The target is a subtilisin inhibitor domain-containing protein from Thermomonosporaceae, and the sequence used may represent one domain of it. The site considered here combines loops rich in proline, alanine, valine and glycine with helices that carry several aspartates.

Target sequence: MRGLRSATTLAMVAAALSVTAAPAALADSGRLTLGIRWHDTGVTETVTLSCDPVGGTHPDAADACADLAKADGDITRIPPANAVCVAVYEPVTAYASGTWNGRSVYFSKVCTNDACADVATGGNVFHF

Starting antibody Fv: VH: QVQLVQSGAEVKKPGSSVKVSCKASGYTFTRYYMHWVRQAPGQGLEWIGVIDPLKGRAAYNQKFKGRATITADKSTSTAYMELSSLRSEDTAVYYCARSPIGRSDYGGLFDVWGQGTLVTVSS VL: QIQLTQSPSSLSASVGDRVTITCSASSSVNYLYWYQQKPGKAPKAWIYKASNLVSGVPSRFSGSGSGTDYTLTISSLQPEDFATYYCQQKSSSSITFGGGTKVEIK

Folding the sequences together gives this model.
Amino acid sequence: MRGLRSATTLAMVAAALSVTAAPAALADSGRLTLGIRWHDTGVTETVTLSCDPVGGTHPDAADACADLAKADGDITRIPPANAVCVAVYEPVTAYASGTWNGRSVYFSKVCTNDACADVATGGNVFHF
Amino acid sequence: QVQLVQSGAEVKKPGSSVKVSCKASGYTFTRYYMHWVRQAPGQGLEWIGVIDPLKGRAAYNQKFKGRATITADKSTSTAYMELSSLRSEDTAVYYCARSPIGRSDYGGLFDVWGQGTLVTVSS
Amino acid sequence: QIQLTQSPSSLSASVGDRVTITCSASSSVNYLYWYQQKPGKAPKAWIYKASNLVSGVPSRFSGSGSGTDYTLTISSLQPEDFATYYCQQKSSSSITFGGGTKVEIK
Repeated sequence: MRGLRSATTLAMVAAALSVTAAPAALADSGRLTLGIRWHDTGVTETVTLSCDPVGGTHPDAADACADLAKADGDITRIPPANAVCVAVYEPVTAYASGTWNGRSVYFSKVCTNDACADVATGGNVFHF
Repeated sequence: QVQLVQSGAEVKKPGSSVKVSCKASGYTFTRYYMHWVRQAPGQGLEWIGVIDPLKGRAAYNQKFKGRATITADKSTSTAYMELSSLRSEDTAVYYCARSPIGRSDYGGLFDVWGQGTLVTVSS
Repeated sequence: QIQLTQSPSSLSASVGDRVTITCSASSSVNYLYWYQQKPGKAPKAWIYKASNLVSGVPSRFSGSGSGTDYTLTISSLQPEDFATYYCQQKSSSSITFGGGTKVEIK
């Protein structure tokens, strides 16, 4: 059994094994770590999110999972929220990593502030 | 029972400030934006601004920027709107109203409103 | 900022009449909402996304339109429909209301 070779240059402490294609019941499972990092202070807020079943530390986990399910785990496919974005320059990186339907998921977006990151990604996934 | 209950009527002098409260009950306070809207006597509705109660961030109608301050207290499920440097034209009924956060068909709808708070500015 | 112009500003009509209220935006909007307000009361959510009735709104009400031009129609006016109706739009950075249309029953 061959593991997947990562092209990422980041140093990691934990070793991992790749898994074969998941059964149909595991194909809808999502397990994400979501974070917002403020550039000016280095402060980071992180939550965990699991889907099918809904769980983790995310305060809006059910709505976040619903948005991810409609987008098949691809955060870039989630339409923007129809909400007011605060016009304050406090740059952040909104990021996600984990699995969806057995696929690795990665997301990273630099935004004007955390409210704009939230609006740009549908108002649920990064509302923490 | 979803409810928004506002503080009582106020009479203020020009140049002073007023702070109106809006206490939410019957829902998760941090899952809805809280808006403030005013209505001068015999006039239409004017949007003042909005707060995200989870994050504590507010946005304002440019007309009110610099005079209005919107805050929220998660521990009491209460939003506040403070308007400074009051003038006679600020006499109005002030409403709080919620809208859903996130993607929904209702995503800009003010689905629940407070009862309104009359603020009278007179010398 | 997008301006909403409602027409007419007021109207009087008889019970049973068909009433149409218009809301014109200064530029295209994605979503338009309608609110009913009775004297001395807070506004109530009435129509969302131009044409969808809020739960509990009578079926004699309808909404239509897209882009810049929107309407609210009451197919057979009833005495309880005496109110002022406001349209509302939202954008990514602002929310605006129309000036209102007052409906009076003769």

All structures and binding effects described here come from computational prediction, not from laboratory measurement. Binder residues are marked HC (heavy chain) or LC (light chain) and numbered sequentially along each chain; unmarked residues belong to the target. Each candidate is built on and compared with the incumbent, the best design so far.

The first candidate carries HC Asp52Tyr in CDR-H2. The starting design has no reliable placement on the target, so the aspartate has no assignable contacts. Predicted affinity decreases. The candidate's placement is also uncertain, leaving no structural explanation.

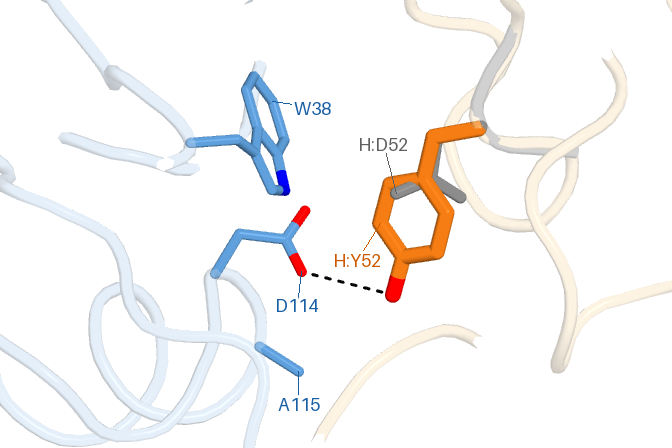
HC Asp52Tyr, with the old binder overlaid on the new pose, shows the old side chain in gray, the new one in orange, and target Trp38, Asp114 and Ala115 in blue. Dashes in these pictures mark polar contacts in a single prediction; the text counts only contacts that most of the models share.

HC Arg57Tyr changes another CDR-H2 residue whose partners are undefined. This candidate underperforms the starting design in silico. No dependable binding mode emerges, so the loss cannot be traced to a contact.

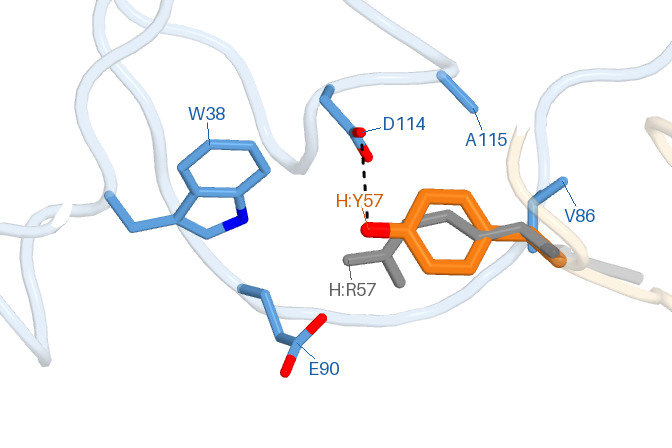
HC Arg57Tyr is shown with target Trp38, Val86, Glu90, Asp114 and Ala115.

LC Lys90Leu replaces a CDR-L3 lysine, likewise without assignable contacts. Predicted affinity increases sharply, and the candidate becomes the incumbent. The complex now has a defined arrangement, with the leucine resting against Asn82 and Ala83. A compact hydrophobic side chain probably suits this uncharged loop better than a lysine, whose charge is costly to bury.

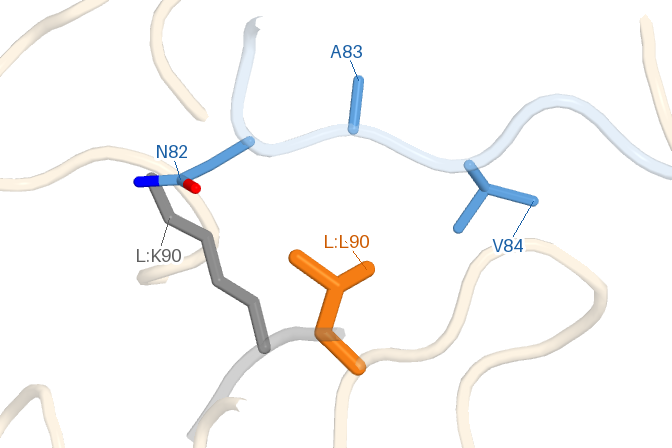
LC Lys90Leu is shown with target Asn82, Ala83 and Val84.

In CDR-H3, HC Ile101Leu alters a residue that lies against His127. The candidate underperforms in silico. Leucine still meets His127, so the contacts do not explain the difference, although moving the side-chain branch may worsen the local fit.

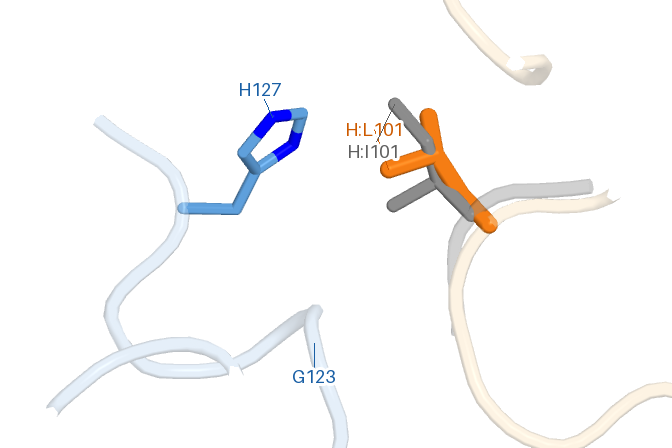
HC Ile101Leu appears with target Gly123 and His127.

HC Tyr33Met replaces a CDR-H1 ring that sits against Ala83. A large decrease in predicted affinity follows. Methionine finds no lasting partner on the target, and HC Arg31 loses its hydrogen bond to Asn124. The rigid ring may both cover Ala83 and help position the neighboring part of CDR-H1.

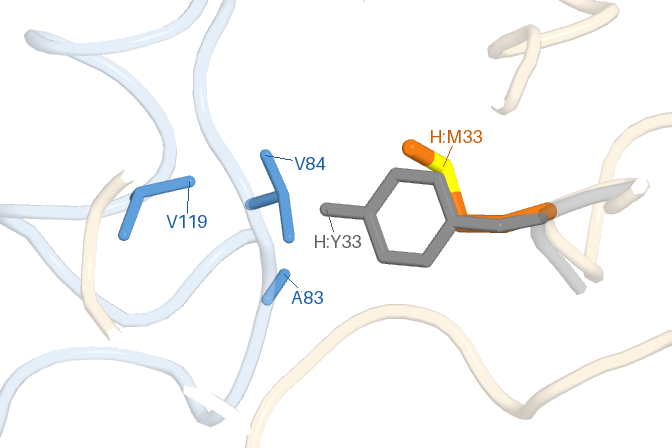
HC Tyr33Met is drawn with target Ala83, Val84 and Val119.

HC Gly102Gln adds a side chain where CDR-H3 only grazes Ala81, Asn82, Gly122, Gly123 and Asn124. The candidate underperforms by a wide margin in silico. Glutamine forms a hydrogen bond to Asn124, but HC Arg31 loses its own bond to that residue, along with its packing and salt bridge with Asp60. The added bulk seems to disturb more than it contributes.

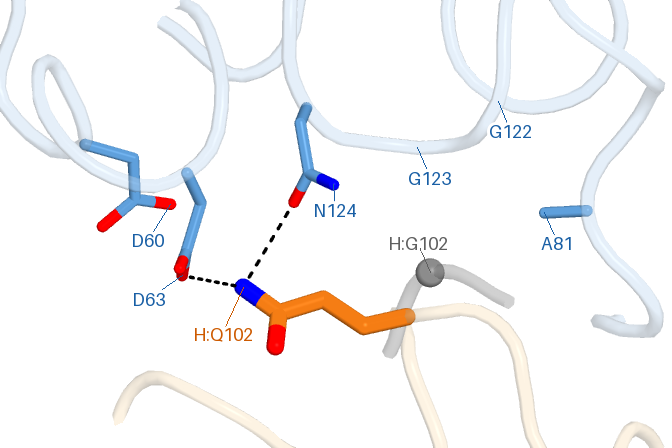
HC Gly102Gln is shown with target Asp60, Asp63, Ala81, Gly122, Gly123 and Asn124.

HC Gly102Ser puts a smaller side chain at the same lightly contacting position. Predicted affinity decreases steeply, and the binder can no longer be placed reliably. This suggests that even serine is too large here, or that the loop needs a backbone conformation most accessible to glycine.

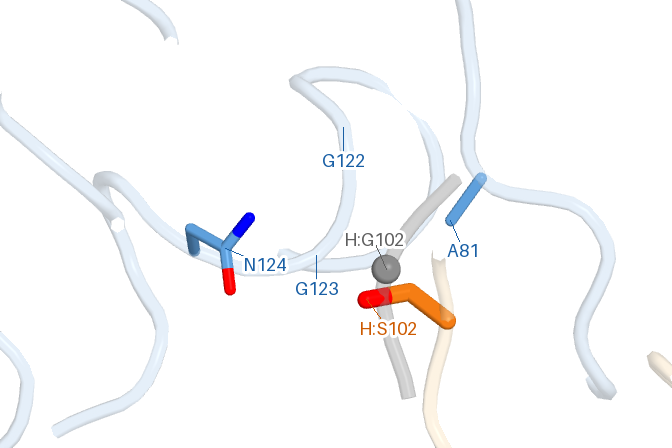
HC Gly102Ser appears with target Ala81, Gly122, Gly123 and Asn124.

HC Tyr33Asn exchanges the ring on Ala83 for a short amide. Predicted affinity decreases. Asparagine makes no persistent target contact, and the backbone hydrogen bond between LC Ser92 and Cys85 disappears. Lost packing on Ala83 is again a plausible cause, though it does not explain why asparagine costs less than methionine.

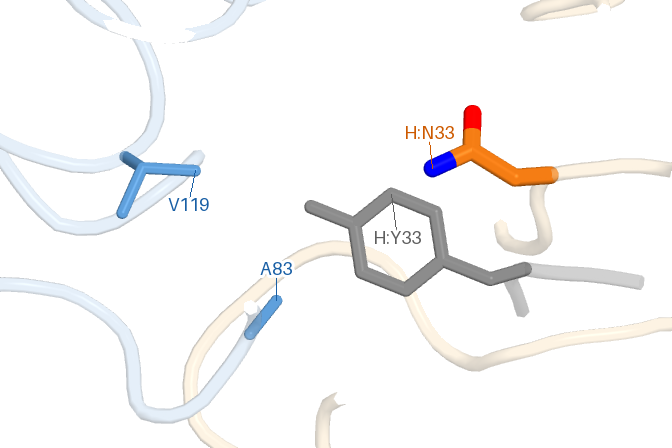
HC Tyr33Asn is drawn with target Ala83 and Val119.

LC Ile95Glu introduces an acid where CDR-L3 leans on Val84. In silico, it underperforms the incumbent. Glutamate still touches Val84, but a carboxylate beside this nonpolar side chain probably gives up hydration without gaining a compensating partner.

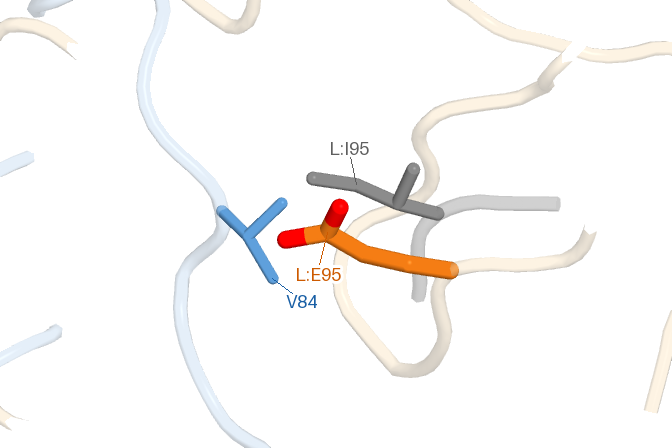
LC Ile95Glu is shown with target Val84.

HC Gly107Arg replaces a CDR-H3 glycine that brushes Asn82. Predicted affinity decreases greatly, and the complex loses its well-defined arrangement. A long, charged side chain may crowd the interface or reshape the loop; this substitution alone cannot separate those possibilities.

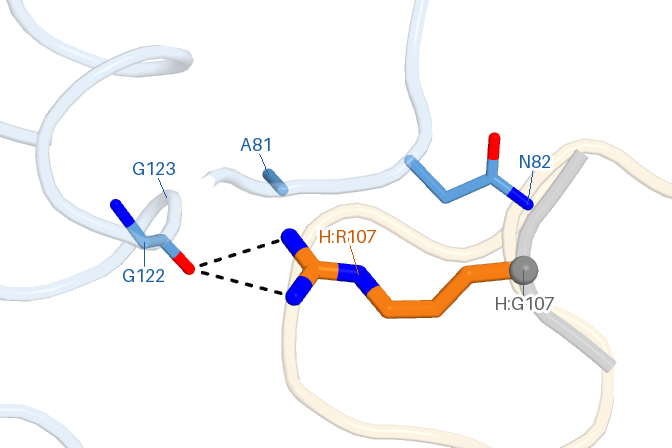
HC Gly107Arg appears with target Ala81, Asn82, Gly122 and Gly123.

HC Tyr33Trp enlarges the aromatic group that covers Ala83. The candidate underperforms in silico. Tryptophan keeps that contact and HC Arg57 gains packing on Val86, but HC Arg31 loses its packing on Asp60 and its hydrogen bond to Asn124. Taken with methionine and asparagine, this suggests that tyrosine has the size and shape to reach Ala83 without unsettling nearby interactions.

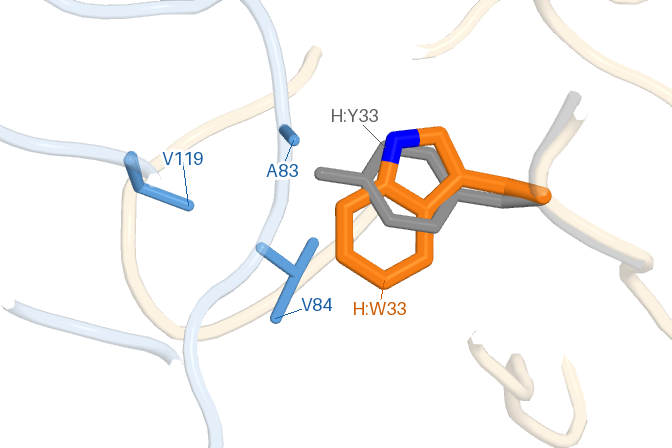
HC Tyr33Trp is drawn with target Ala83, Val84 and Val119.

HC Gly102Thr places a branched side chain at the glycine that skims the Asn82 and Gly123 loops. The result is a large decrease in predicted affinity. The binder shifts, leaving threonine in marginal contact with Ala83. HC Val50 now meets Val86, and HC Arg57 lies against Trp38 and hydrogen-bonds to the Phe128 backbone. However, HC Tyr33 leaves Ala83, and HC Arg31 loses its Asp60 packing and Asn124 hydrogen bond. Every side chain tried here is costly, consistent with a tight space or a backbone shape that needs glycine.

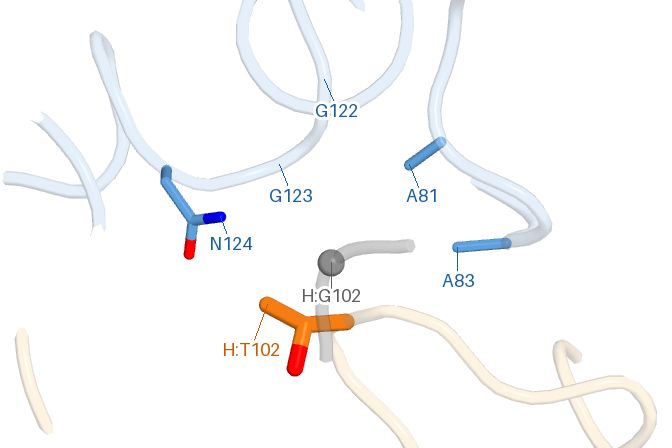
HC Gly102Thr is shown with target Ala81, Ala83, Gly122, Gly123 and Asn124.

HC Ser99Gln lengthens a CDR-H3 residue that has no consistent target contact. The candidate outperforms the incumbent in silico, and the substitution is carried forward with LC Lys90Leu. Glutamine hydrogen-bonds to the Asn82 backbone, and HC Arg103 gains a bond to the Pro80 backbone. The longer amide apparently spans a gap that serine cannot. These gains seem to outweigh the loss of the HC Lys55 salt bridge with Asp118 and of HC Arg57 packing on Asp114.

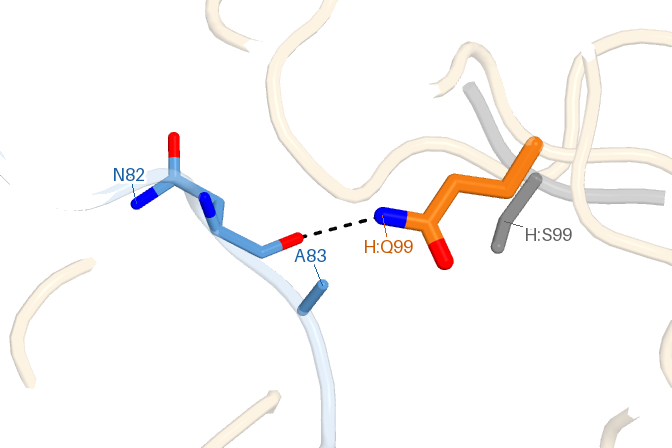
HC Ser99Gln appears with target Asn82 and Ala83.

HC Ile101Leu is now tested on the new incumbent, where the isoleucine still lies against His127. Predicted affinity decreases sharply. Leucine only grazes His127, HC Arg31 loses packing on Asp60 and Asp63, and HC Lys55 loses its hydrogen bond to the Phe126 backbone. HC Arg103 gains a salt bridge with Asp67 but also approaches the like-charged Lys70. The losses in both backgrounds suggest that isoleucine's branching near the backbone helps seat this loop.

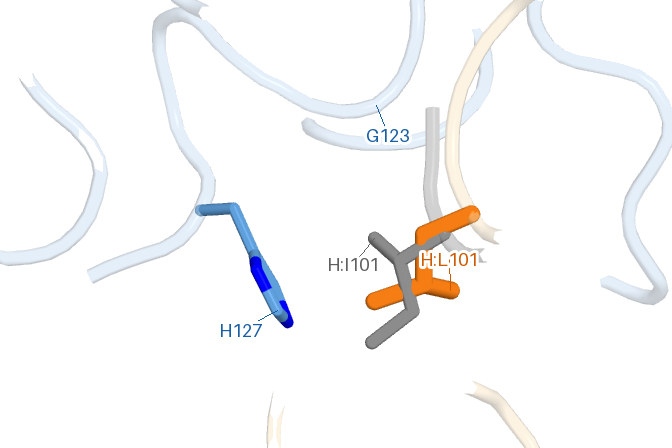
HC Ile101Leu is drawn with target Gly123 and His127.

HC Arg103Tyr replaces a CDR-H3 arginine that rests on Pro79 and Pro80, hydrogen-bonds to the Pro80 backbone and shares a backbone hydrogen bond with Gly122. Predicted affinity increases, making this candidate the incumbent. Tyrosine lies against Asp67, Ile78, Pro79 and Gly122, without the arginine's hydrogen bonds. HC Gly102 gains a backbone hydrogen bond with Asn82, HC Ile101 trades His127 for Gly123, and HC Lys55 loses its bond to Phe126. A neutral ring probably fits this partly hydrophobic patch near Lys70 better and lets the loop settle against the target.

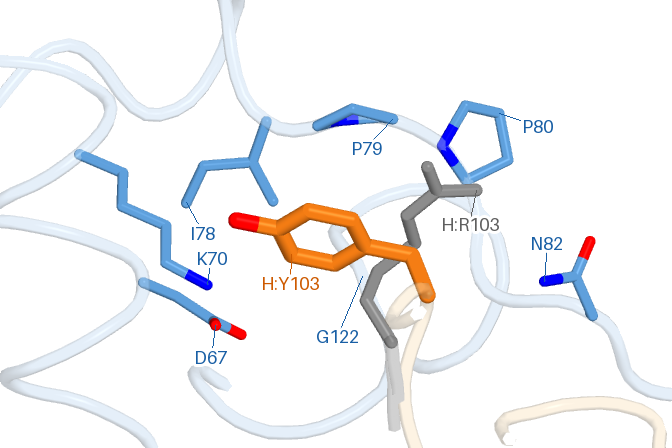
HC Arg103Tyr is shown with target Asp67, Lys70, Ile78, Pro79, Pro80, Asn82 and Gly122.

LC Ser92Phe changes a CDR-L3 residue whose backbone hydrogen-bonds to that of Cys85. Predicted affinity is essentially unchanged, and the incumbent stays. Phenylalanine preserves the bond and adds packing on Pro80 and Val119, while HC Lys55 regains its Phe126 bond and HC Arg57 meets Ala115. The shared backbone interaction may be what matters here; why the extra contacts bring no benefit is unclear.

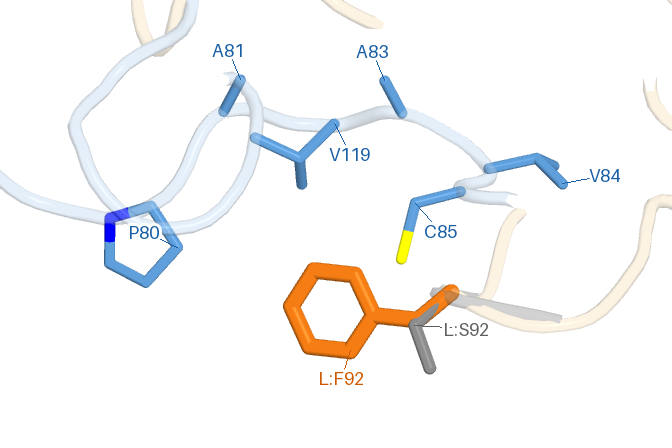
LC Ser92Phe appears with target Pro80, Ala81, Ala83, Val84, Cys85 and Val119.

HC Ala59Tyr enlarges a CDR-H2 residue in contact with Val86. The candidate underperforms in silico. Tyrosine keeps that contact, HC Leu54 reaches Pro59 and HC Ile101 returns to His127. However, framework residue HC Trp47 leaves Val84, and HC Gly102 loses its backbone bond with Asn82. The larger ring may push the binder slightly off this target loop.

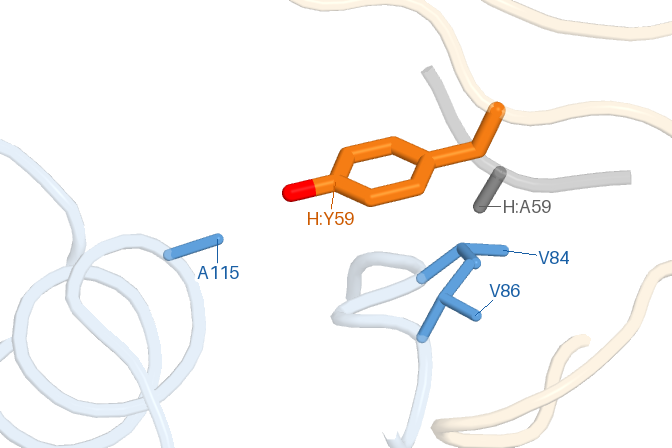
HC Ala59Tyr is drawn with target Val84, Val86 and Ala115.

The best design overall combines LC Lys90Leu, HC Ser99Gln and HC Arg103Tyr. It far outperforms the starting design in silico, and its interface is predicted with confidence.

Final sequence: VH: QVQLVQSGAEVKKPGSSVKVSCKASGYTFTRYYMHWVRQAPGQGLEWIGVIDPLKGRAAYNQKFKGRATITADKSTSTAYMELSSLRSEDTAVYYCARQPIGYSDYGGLFDVWGQGTLVTVSS VL: QIQLTQSPSSLSASVGDRVTITCSASSSVNYLYWYQQKPGKAPKAWIYKASNLVSGVPSRFSGSGSGTDYTLTISSLQPEDFATYYCQQLSSSSITFGGGTKVEIK

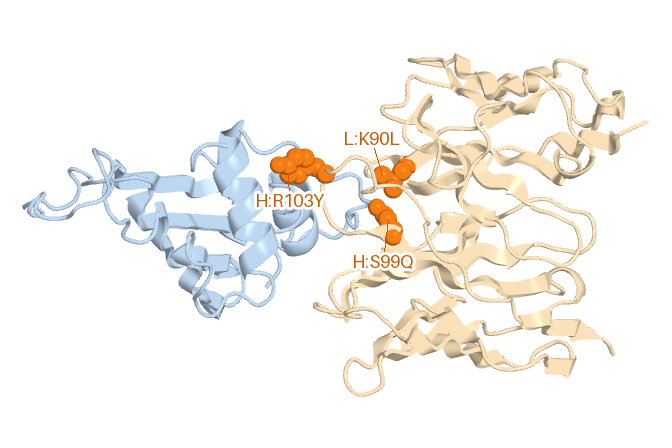
The whole final complex shows the target in pale blue and the binder in pale orange, with side chains that differ from the start as orange spheres.

The predictions favor a binder that follows the target loop from Ile78 to Val86 closely, covering its side chains with nonpolar groups and hydrogen-bonding to its backbone. Leucine at LC 90, against Asn82 and Ala83, gives the largest predicted gain. Glutamine at HC 99 reaches the Asn82 backbone, and tyrosine at HC 103 covers the patch around Ile78 and Pro79. HC Tyr33 on Ala83, LC Ile95 and HC Trp47 on Val84, and the small HC Ala59 on Val86 continue the packing. LC 92 bonds to Cys85 through its backbone and accepts either serine or phenylalanine.

Around this core, the modelled interface pairs basic residues with target acids: HC Arg31 with Asp63, HC Lys55 with Asp114, and HC Arg57 with Glu90 and Asp114. HC Asp52, HC Leu54 and HC Lys55 gather around His127, with the aspartate hydrogen-bonding to it despite lying near Asp118.

The predictions also favor keeping glycine at HC 102 and isoleucine at HC 101. They disfavor arginine at HC 107, lysine at LC 90, glutamate at LC 95, tyrosine at HC 59 and each tested replacement of HC Tyr33, as well as tyrosine at HC 52 or HC 57 in the starting design. Added contacts alone do not ensure higher predicted affinity; the favored side chains appear to be those that fit the central loop without dislodging their neighbors from it.